Mutations in a minibinder designed against phytanoyl-CoA dioxygenase

The target was a bacterial phytanoyl-CoA dioxygenase, with the sequence: MLEAQGFVLVPGVLQPAECSALAHDLNANMQAPDRGGHRAHSASGGQRDLLNRPWCQALARRLQQCPALADLLLASAVAVQCTYFEKTPARNWLVPLHQDLSIPVAERVDAPDLNGWSDKDGTLFVQPPAPLLQTLLAVRLHIDPCHADDGPLRVVPASHTQGVLAADAARALRDRAGDVPCLADAGTALVMRPLLLHASCKTSGTSKRRVLHFVFGPAQLPWGLRWRGAVVD

The starting minibinder had the sequence: MTDEEIKEKLEELKKYFPGLEDKLVFDLLVERLKGVVEQVDDPDDARTNFYFFMWELGGDISDEEALEKAFQVFLKVWQEAKAQ

Backbone model:
Amino acid sequence: MLEAQGFVLVPGVLQPAECSALAHDLNANMQAPDRGGHRAHSASGGQRDLLNRPWCQALARRLQQCPALADLLLASAVAVQCTYFEKTPARNWLVPLHQDLSIPVAERVDAPDLNGWSDKDGTLFVQPPAPLLQTLLAVRLHIDPCHADDGPLRVVPASHTQGVLAADAARALRDRAGDVPCLADAGTALVMRPLLLHASCKTSGTSKRRVLHFVFGPAQLPWGLRWRGAVVD
Amino acid sequence: MTDEEIKEKLEELKKYFPGLEDKLVFDLLVERLKGVVEQVDDPDDARTNFYFFMWELGGDISDEEALEKAFQVFLKVWQEAKAQ
């Protein structure tokens, strides 16, 4: 299923009470205090670099040890990224068809295969070659339900095996193969191969669509690269 | 409006966000913004998407004045493309 289609939905990774507790803690712990009573910066889609937080490290270890994910995550894989996404009326975006191409690293390394360097909120990212990206696995953990009107992620099944695709080729593949919505109850993980083509629509539903997007990968990187913050035991 | 014309007009974004000087990062942002031109018909939605992609790809968005000025660059491109 995962290898053939590039994705799979795994229900019951968190129980409803656990999702509620996590949502409460996220609201309390992630936002810097707003001195004027205002919300944090409204343009932000969420928060990056969460693996530096003890709660996120603990959740990553739990996911790696989760029986429901055991056939999907290699025992040697470690969490290497976690990003929180949340939609609000002021942050109700769509994302056109794309692939995830960048990884967070500790320092710049000058190598011909490493390009696309960027600094995002103090975290350094690079676009490595497709073979490295193919070693990664995304685990998108749903804190809230995501039903048909909640702007679910749409994926192009089996689109993960053709390397990095130019925009025209990506659209042509979607036109031939179609796309499907990833509908999820709270506590469901969407597990994705990294080069899977995906997009999302704006939400018109009532869900906040809060997700924790984890990436798992090898503990060691080539070229002398080091992860920004891998969760090793 | 051609893809090349959109990309040329979006070069001005680099003066607000130096991280866009990397060719692969800039090219990725341009592809995302072309998607907004194709799929978004409301200027408030265009703003929301632009801000999100600047957060996702463009770097530090904490300077709200720079972010809004950069959006005005994109808004002009978006308006020209919609006028066809």
């Amino acid at each position: 299923m995962l290898e053939a289609q590039g994705f799979v939905l795994v229900p019951g990774v968190l129980q409803p009470a656990e999702c509620s507790a996590l949502a409460h803690d996220l609201n309390a712990n992630m936002q810097a205090p707003d001195r004027g009573g205002h919300r944090a910066h409204s343009a932000s889609g969420g928060q990056r670099d969460l693996l530096n937080r003890p709660w996120c490290q603990a959740l990553a270890r739990r996911l790696q040890q989760c029986p429901a994910l055991a056939d999907l995550l290699l025992a040697s894989a470690v969490a290497v990224q976690c990003t929180y996404f949340e939609k609000t009326p002021a942050r109700n975006w769509l994302v056109p068809l794309h692939q995830d191409l960048s990884i967070p690293v500790a320092e710049r390394v000058d190598a011909p295969d490493l390009n696309g360097w960027s600094d995002k909120d103090g975290t350094l990212f690079v676009q490595p070659p497709a073979p490295l990206l193919q070693t990664l696995l995304a685990v998108r953990l749903h804190i809230d339900p995501c039903h048909a009107d909640d702007g679910p992620l749409r994926v192009v099944p089996a689109s993960h095996t053709q390397g990095v695709l130019a925009a025209d080729a990506a659209r042509a593949l979607r036109d031939r193969a179609g796309d499907v919505p990833c509908l999820a109850d709270a506590g469901t993980a969407l597990v994705m191969r990294p080069l899977l083509l995906h997009a999302s629509c704006k939400t018109s539903g009532t869900s906040k669509r809060r997700v924790l997007h984890f990436v798992f990968g090898p503990a060691q990187l080539p070229w002398g690269l080091r992860w920004r913050g891998a969760v090793v035991d | 409006m051609t893809d090349e014309e959109i990309k040329e007009k979006l070069e001005e974004l680099k003066k607000y966000f130096p991280g866009l000087e990397d060719k692969l990062v800039f090219d990725l942002l341009v592809e995302r913004l072309k998607g907004v031109v194709e799929q978004v018909d409301d200027p408030d939605d265009a703003r929301t998407n632009f801000y999100f992609f600047m957060w996702e790809l463009g770097g530090d968005i904490s300077d709200e004045e720079a972010l809004e000025k950069a959006f005005q660059v994109f808004l002009k491109v978006w308006q020209e493309a919609k006028a066809q």

All structures and outcomes were computed rather than measured, with each effect derived by comparing predicted interfaces.

With V40->T + F52->M in place, the binder was predicted to bind much worse than the starting design. Originally, V40 lay against target L94, and F52, in the binder's third helix, against target G45, F85, W93 and V95. The candidate could not be placed reliably. Removing a ring from that aromatic patch may have been costly, although the two mutations were not separated.

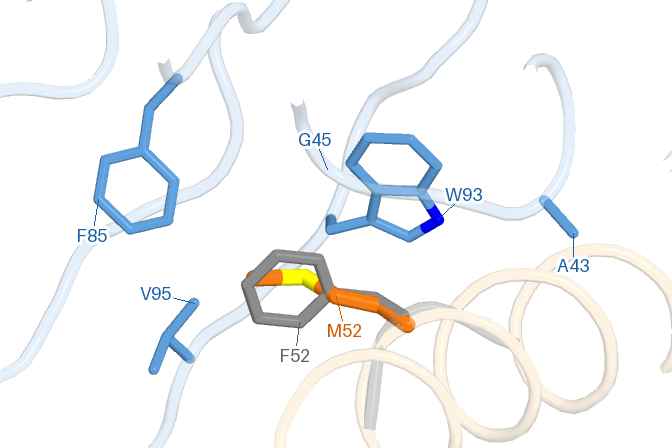
F52->M is shown with the old side chain in gray, the new one in orange, and target residues including F85, W93 and V95 in blue. Each close-up shows one of several predicted models, with close polar atoms joined by dashes; the text goes by what most predictions agree on, which may be fewer bonds.

Introduced into the starting design, W55->F produced a large loss in predicted binding. The tryptophan had covered target S44 through R48 and F85, with a backbone hydrogen bond to R48. No dependable binding arrangement emerged for phenylalanine, suggesting that this site needed the size or polar NH of the indole.

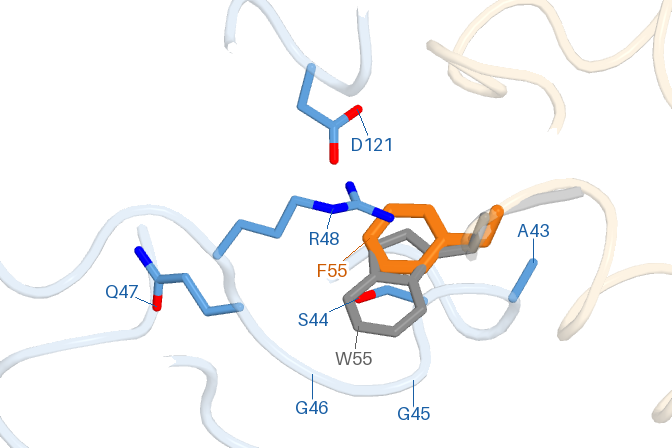
W55->F is overlaid on the earlier design's pose, beside target A43 through R48 and D121.

Following E31->F + R32->K, the modelled complex was far less stable than the starting one. In the binder's second helix, E31 had only grazed target A167, while R32 rested on target H98. The candidate's position was uncertain, so its contacts could not show which mutation mattered.

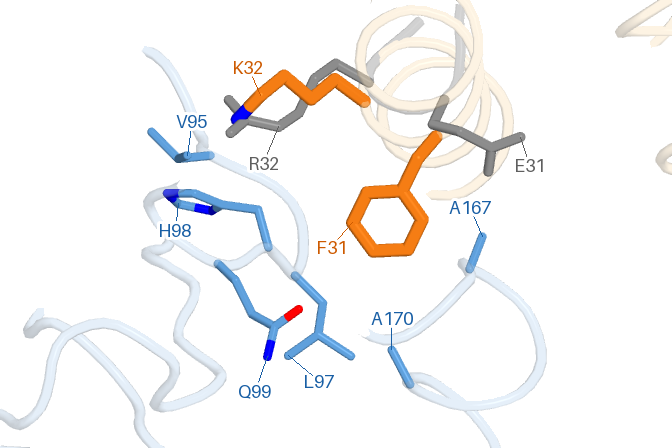
E31->F + R32->K is shown near target V95, H98 and A167.

Once R32->H + D45->E was in the sequence, predicted affinity was much higher, and this candidate became the best design so far. H32 contacted target L94 and P96 and hydrogen-bonded to the L94 backbone, while E45 preserved the salt bridge to target K202. The binder shifted, bringing L28 onto target H98 and E31 into a salt bridge with target R171, as D22 left target G116 and W117. The compact histidine may have suited the target loop better than arginine, but neither mutation was tested alone.

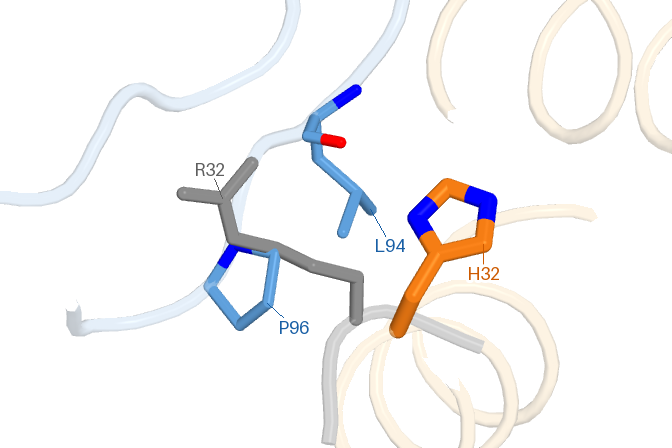
R32->H is shown beside target L94 and P96, with the old binder overlaid on the new pose.

The pair V40->A + E56->D greatly weakened the predicted interaction relative to this new design. A40 scarcely reached target K202, which valine had contacted. D56 lacked the glutamate's contact with target F85 and hydrogen bond to W93, and its backbone bonded to target K120 instead of R48. The binder shifted again, separating L28 from target H98, perhaps because the shorter side chains supported the previous fit less well.

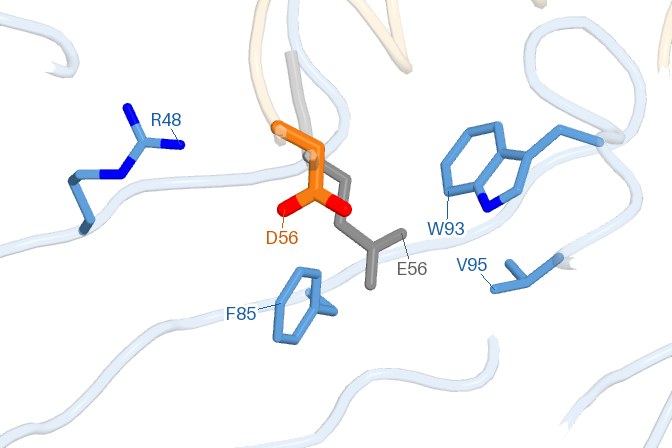
E56->D is shown among target R48, F85, W93 and V95.

With N49->W + W55->S in place, the binder was expected to bind much worse than the best design so far. N49 had touched target W93 and hydrogen-bonded to the L94 backbone, while W55 had combined broad packing with hydrogen bonds to target R48 and D121. No reliable complex was obtained. Crowding at 49 and an emptied site at 55 were both plausible causes.

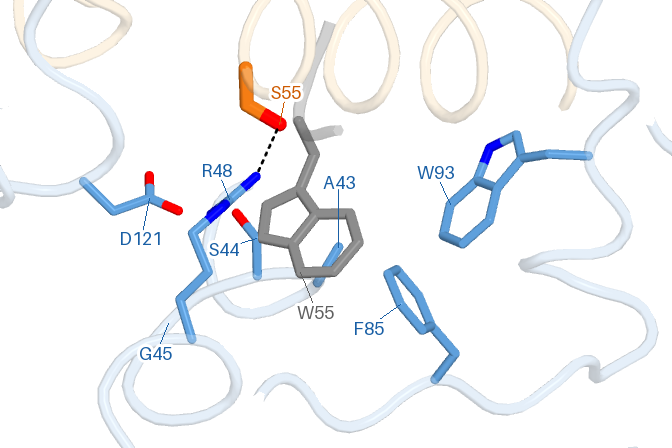
W55->S is shown with target S44, R48, F85, W93 and D121.

Introduced into the best design so far, E56->M produced a gain in predicted binding and was carried forward. Methionine kept the backbone hydrogen bond to target R48 and exchanged contacts with target F85 and W93 for one with V95. Binder T48 also reached target R91, and binder N49 bonded to the target N92 backbone. An uncharged side chain may have been easier to accommodate beside this largely nonpolar patch.

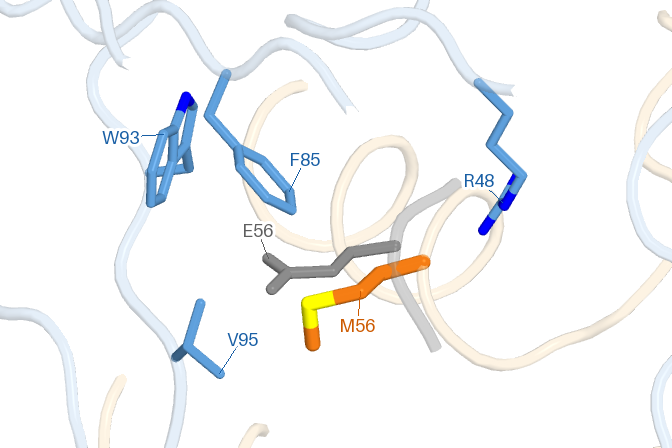
E56->M is shown among target R48, F85, W93 and V95.

Following E31->Q + H32->Y, the complex was predicted to be far less stable than the best design so far. Q31 replaced the salt bridge to target R171 with a hydrogen bond and lost contact with target P96 and A167. Y32 still touched target P96 and added packing and a hydrogen bond at L94. These mixed changes did not readily explain so large a loss.

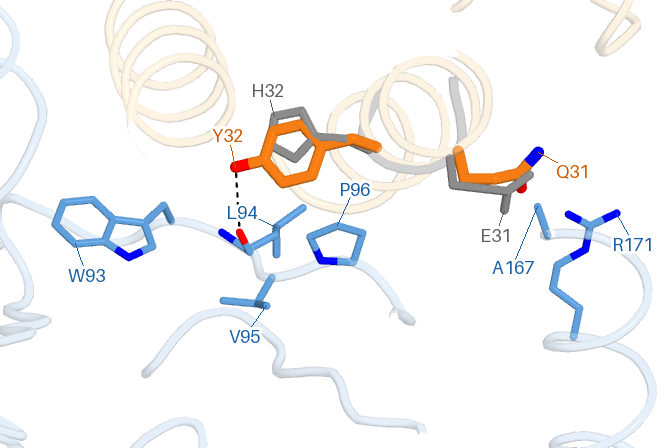
E31->Q + H32->Y is shown near target L94, P96, A167 and R171.

Once E31->S + Y51->T was in the sequence, predicted affinity was essentially unchanged, and the mutations were not kept. S31 touched target P96 without bridging to R171, and neither residue at 51 made steady contact. The salt bridge therefore seemed dispensable, although new contacts, including binder D22 with target Q127, may have compensated. This cast suspicion on the bulkier Y32 in the preceding candidate.

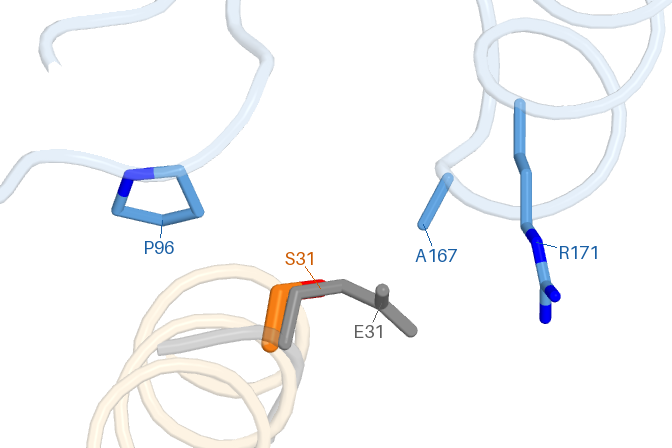
E31->S is shown with target P96, A167 and R171.

The combination L28->F + E31->D weakened the modelled interaction compared with the best design so far. F28 extended beyond target H98 to V95 and P96, while D31 retained the salt bridge to target R171 but no longer reached A167. The ring's wider contact did not yield a better design, and the cause of the loss remained unclear.

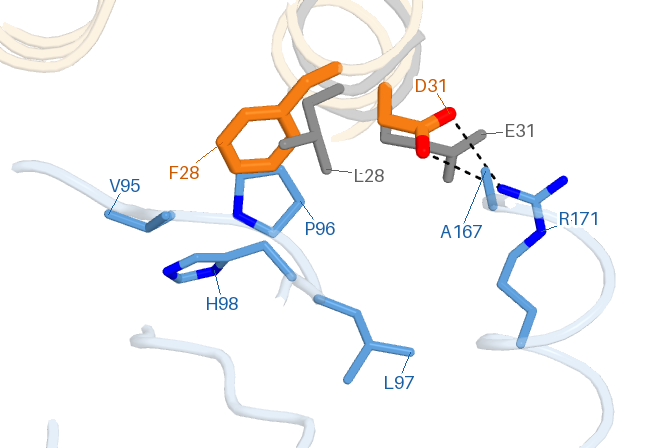
L28->F + E31->D is shown beside target V95, P96, H98 and R171.

With F52->Y + I61->V in place, the binder was predicted to bind worse than the best design so far. Y52 stayed on target W93 but left F85 and V95 for A43 through G45 and R91, hydrogen-bonding to the target S42 backbone. Binder residue 61 went from brushing target D121 to resting on A43. The added hydroxyl may have drawn the ring from its hydrophobic seat, although the valine could also have contributed.

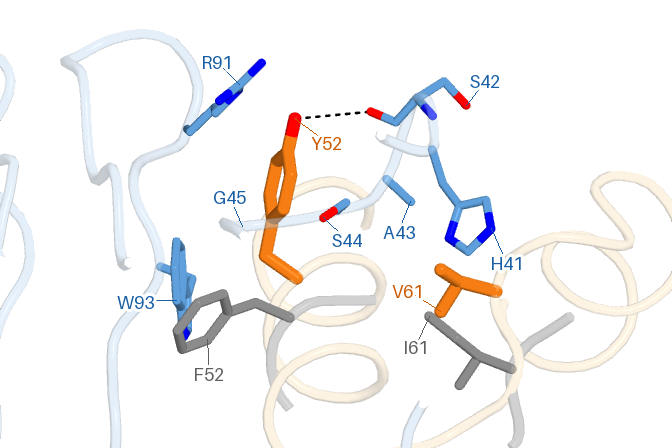
F52->Y + I61->V is shown near target S42, A43, R91 and W93.

Introduced into the best design so far, G19->R + E64->K produced a gain in computed binding, and both mutations were retained. R19 reached from a binder loop to target G116 and S118, where glycine had made no lasting contact. K64 gave up the glutamate's packing and hydrogen bond with target H38. Elsewhere, binder L24, H32 and F53 gained contacts with target A166, L94 and P96, respectively. The arginine's reach was a plausible explanation, but its effect was not isolated.

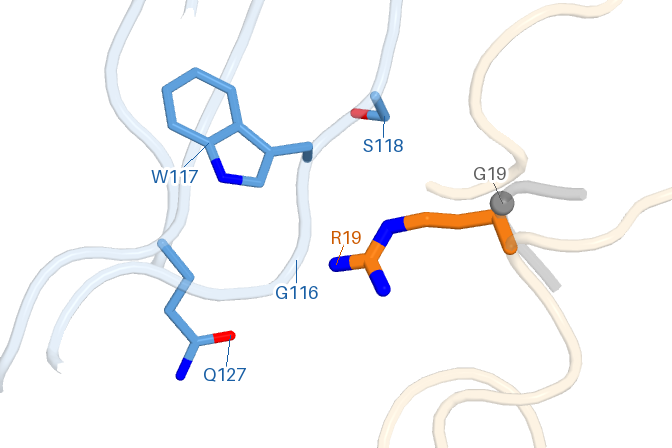
G19->R is shown beside target G116, W117, S118 and Q127.

Following F53->I + M56->K, the modelled complex was less stable than that of the updated design. I53 only skimmed target V95 and P96, whereas phenylalanine had rested on P96. K56 lay against target V95 and H98, its backbone bonding to R48 instead of K120. Either the missing ring or a charge beside nonpolar surface could have accounted for the loss.

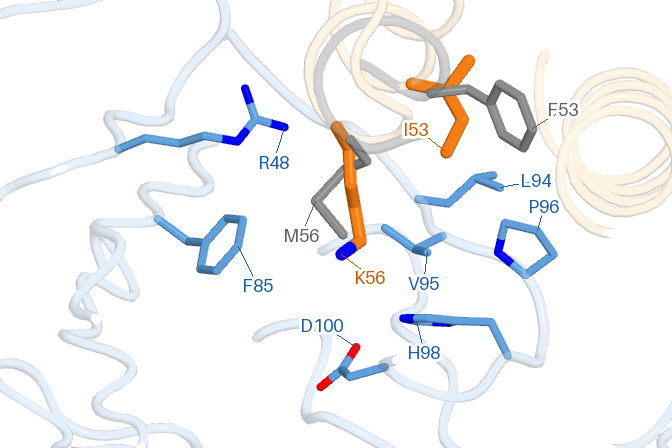
F53->I + M56->K is shown with target R48, V95, P96 and H98.

Once Q39->E + M56->Q was in the sequence, expected affinity was about the same, and the best design so far was retained. E39 kept the contact with target L94 and the backbone hydrogen bond to K202, and Q56 kept the backbone bond to target K120. Position 56 thus appeared to accept a polar, uncharged side chain of similar length to methionine.

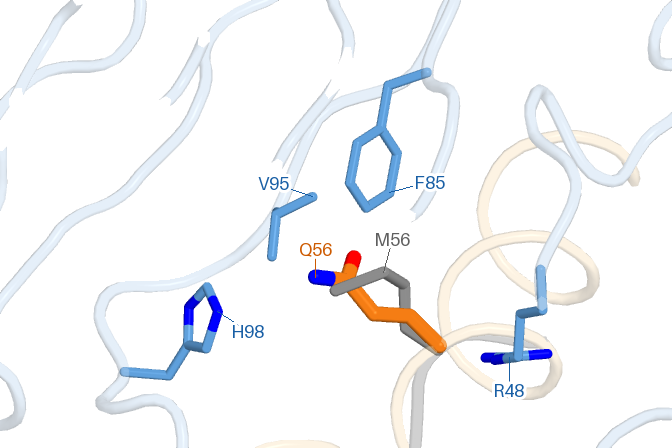
M56->Q is shown among target R48, F85, V95 and H98.

The mutation Q39->R left the predicted interaction about as it was and was not adopted. Like glutamine, arginine lay against target L94 and bonded through its backbone to target K202. Neither contact requires a particular charge, which probably explained the tolerance of this position.

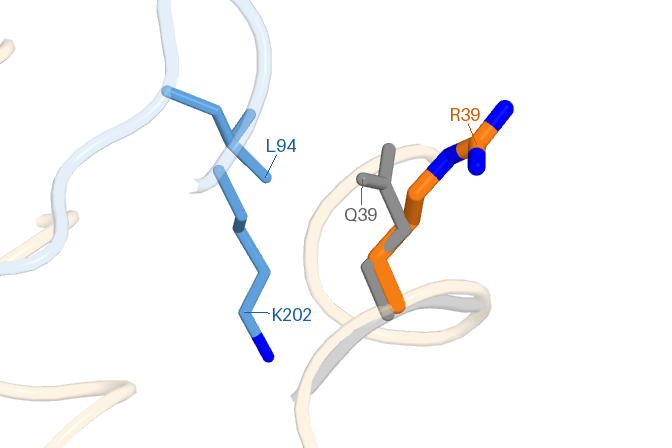
Q39->R is shown beside target L94 and K202.

With L24->D + K34->W in place, the binder was predicted to bind much worse than the best design so far. D24 lost the leucine's contact with target A166. W34 removed a positive charge near target R171 but found no stable partner, and binder R19, H32 and F52 each lost some packing. Replacing a hydrophobic contact with a carboxylate may have outweighed any relief of repulsion, although the tryptophan could have shared responsibility.

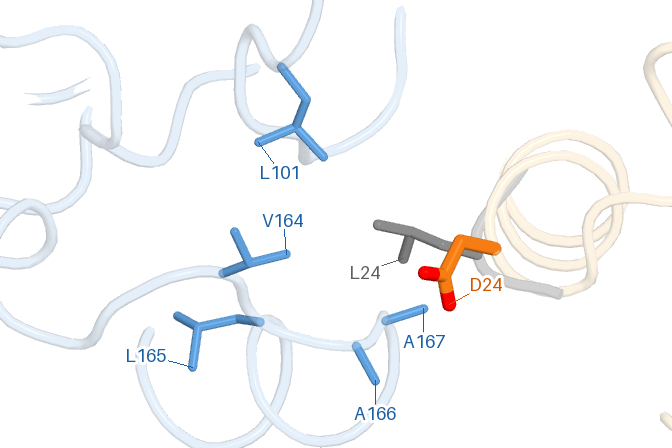
L24->D is shown near target L101 and V164 through A167.

Introduced into the best design so far, L28->F + F53->L produced a large loss in predicted binding. F28 again spread over target V95, P96 and H98, while L53 failed to hold target P96. Binder R19, L24 and H32 also lost contacts. Both positions had been altered in earlier unfavorable pairs, suggesting that shape mattered around this target loop without identifying which mutation was responsible.

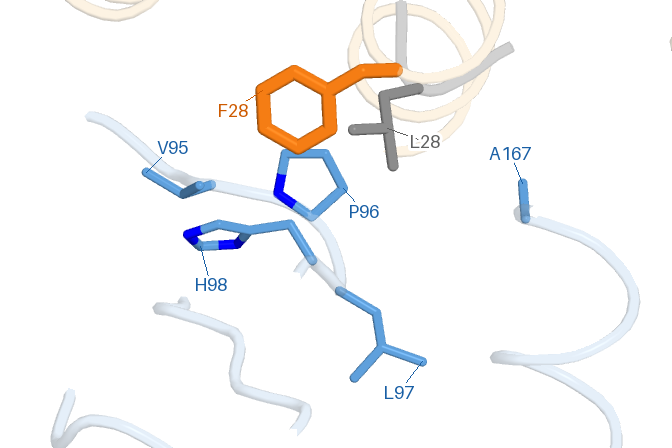
L28->F is shown with target V95 through H98 and A167.

The best design overall carried G19->R + R32->H + D45->E + E56->M + E64->K. Its interface was modelled with confidence, and it was predicted to bind far better than the starting design.

Its sequence was: MTDEEIKEKLEELKKYFPRLEDKLVFDLLVEHLKGVVEQVDDPDEARTNFYFFMWMLGGDISDKEALEKAFQVFLKVWQEAKAQ

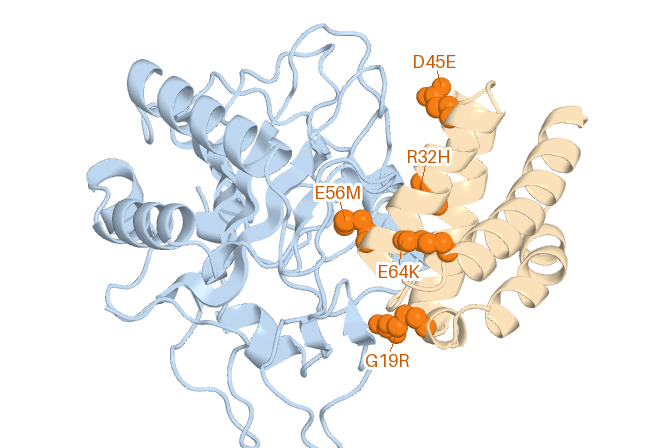
The whole final complex is shown with the target in pale blue, the binder in pale orange, and side chains differing from the start as orange spheres.

Overall, the predictions favored a binder whose third helix presented aromatic side chains: W55 against target S44, G46 through R48 and F85, F52 against target F85, W93 and V95, and F53 against target P96. The evidence was clearest for W55, where even phenylalanine alone caused a large predicted loss. On the same helix, the preferred design used N49 to hydrogen-bond to the target backbone, an acid at 45 to pair with target K202, and an uncharged methionine or glutamine at 56. Paired mutations further supported histidine at binder position 32 against target L94 and P96, leucines at 24 and 28 against target A166 and H98, and arginine at 19 against target G116 and S118.

Binder position 39 tolerated either charge, and serine at 31 together with threonine at 51 made little difference. The predictions disfavored shrinking W55 and, less certainly, replacing F52 or F53, enlarging L28, H32 or N49, substituting V40, or placing a charge at 24 or 56.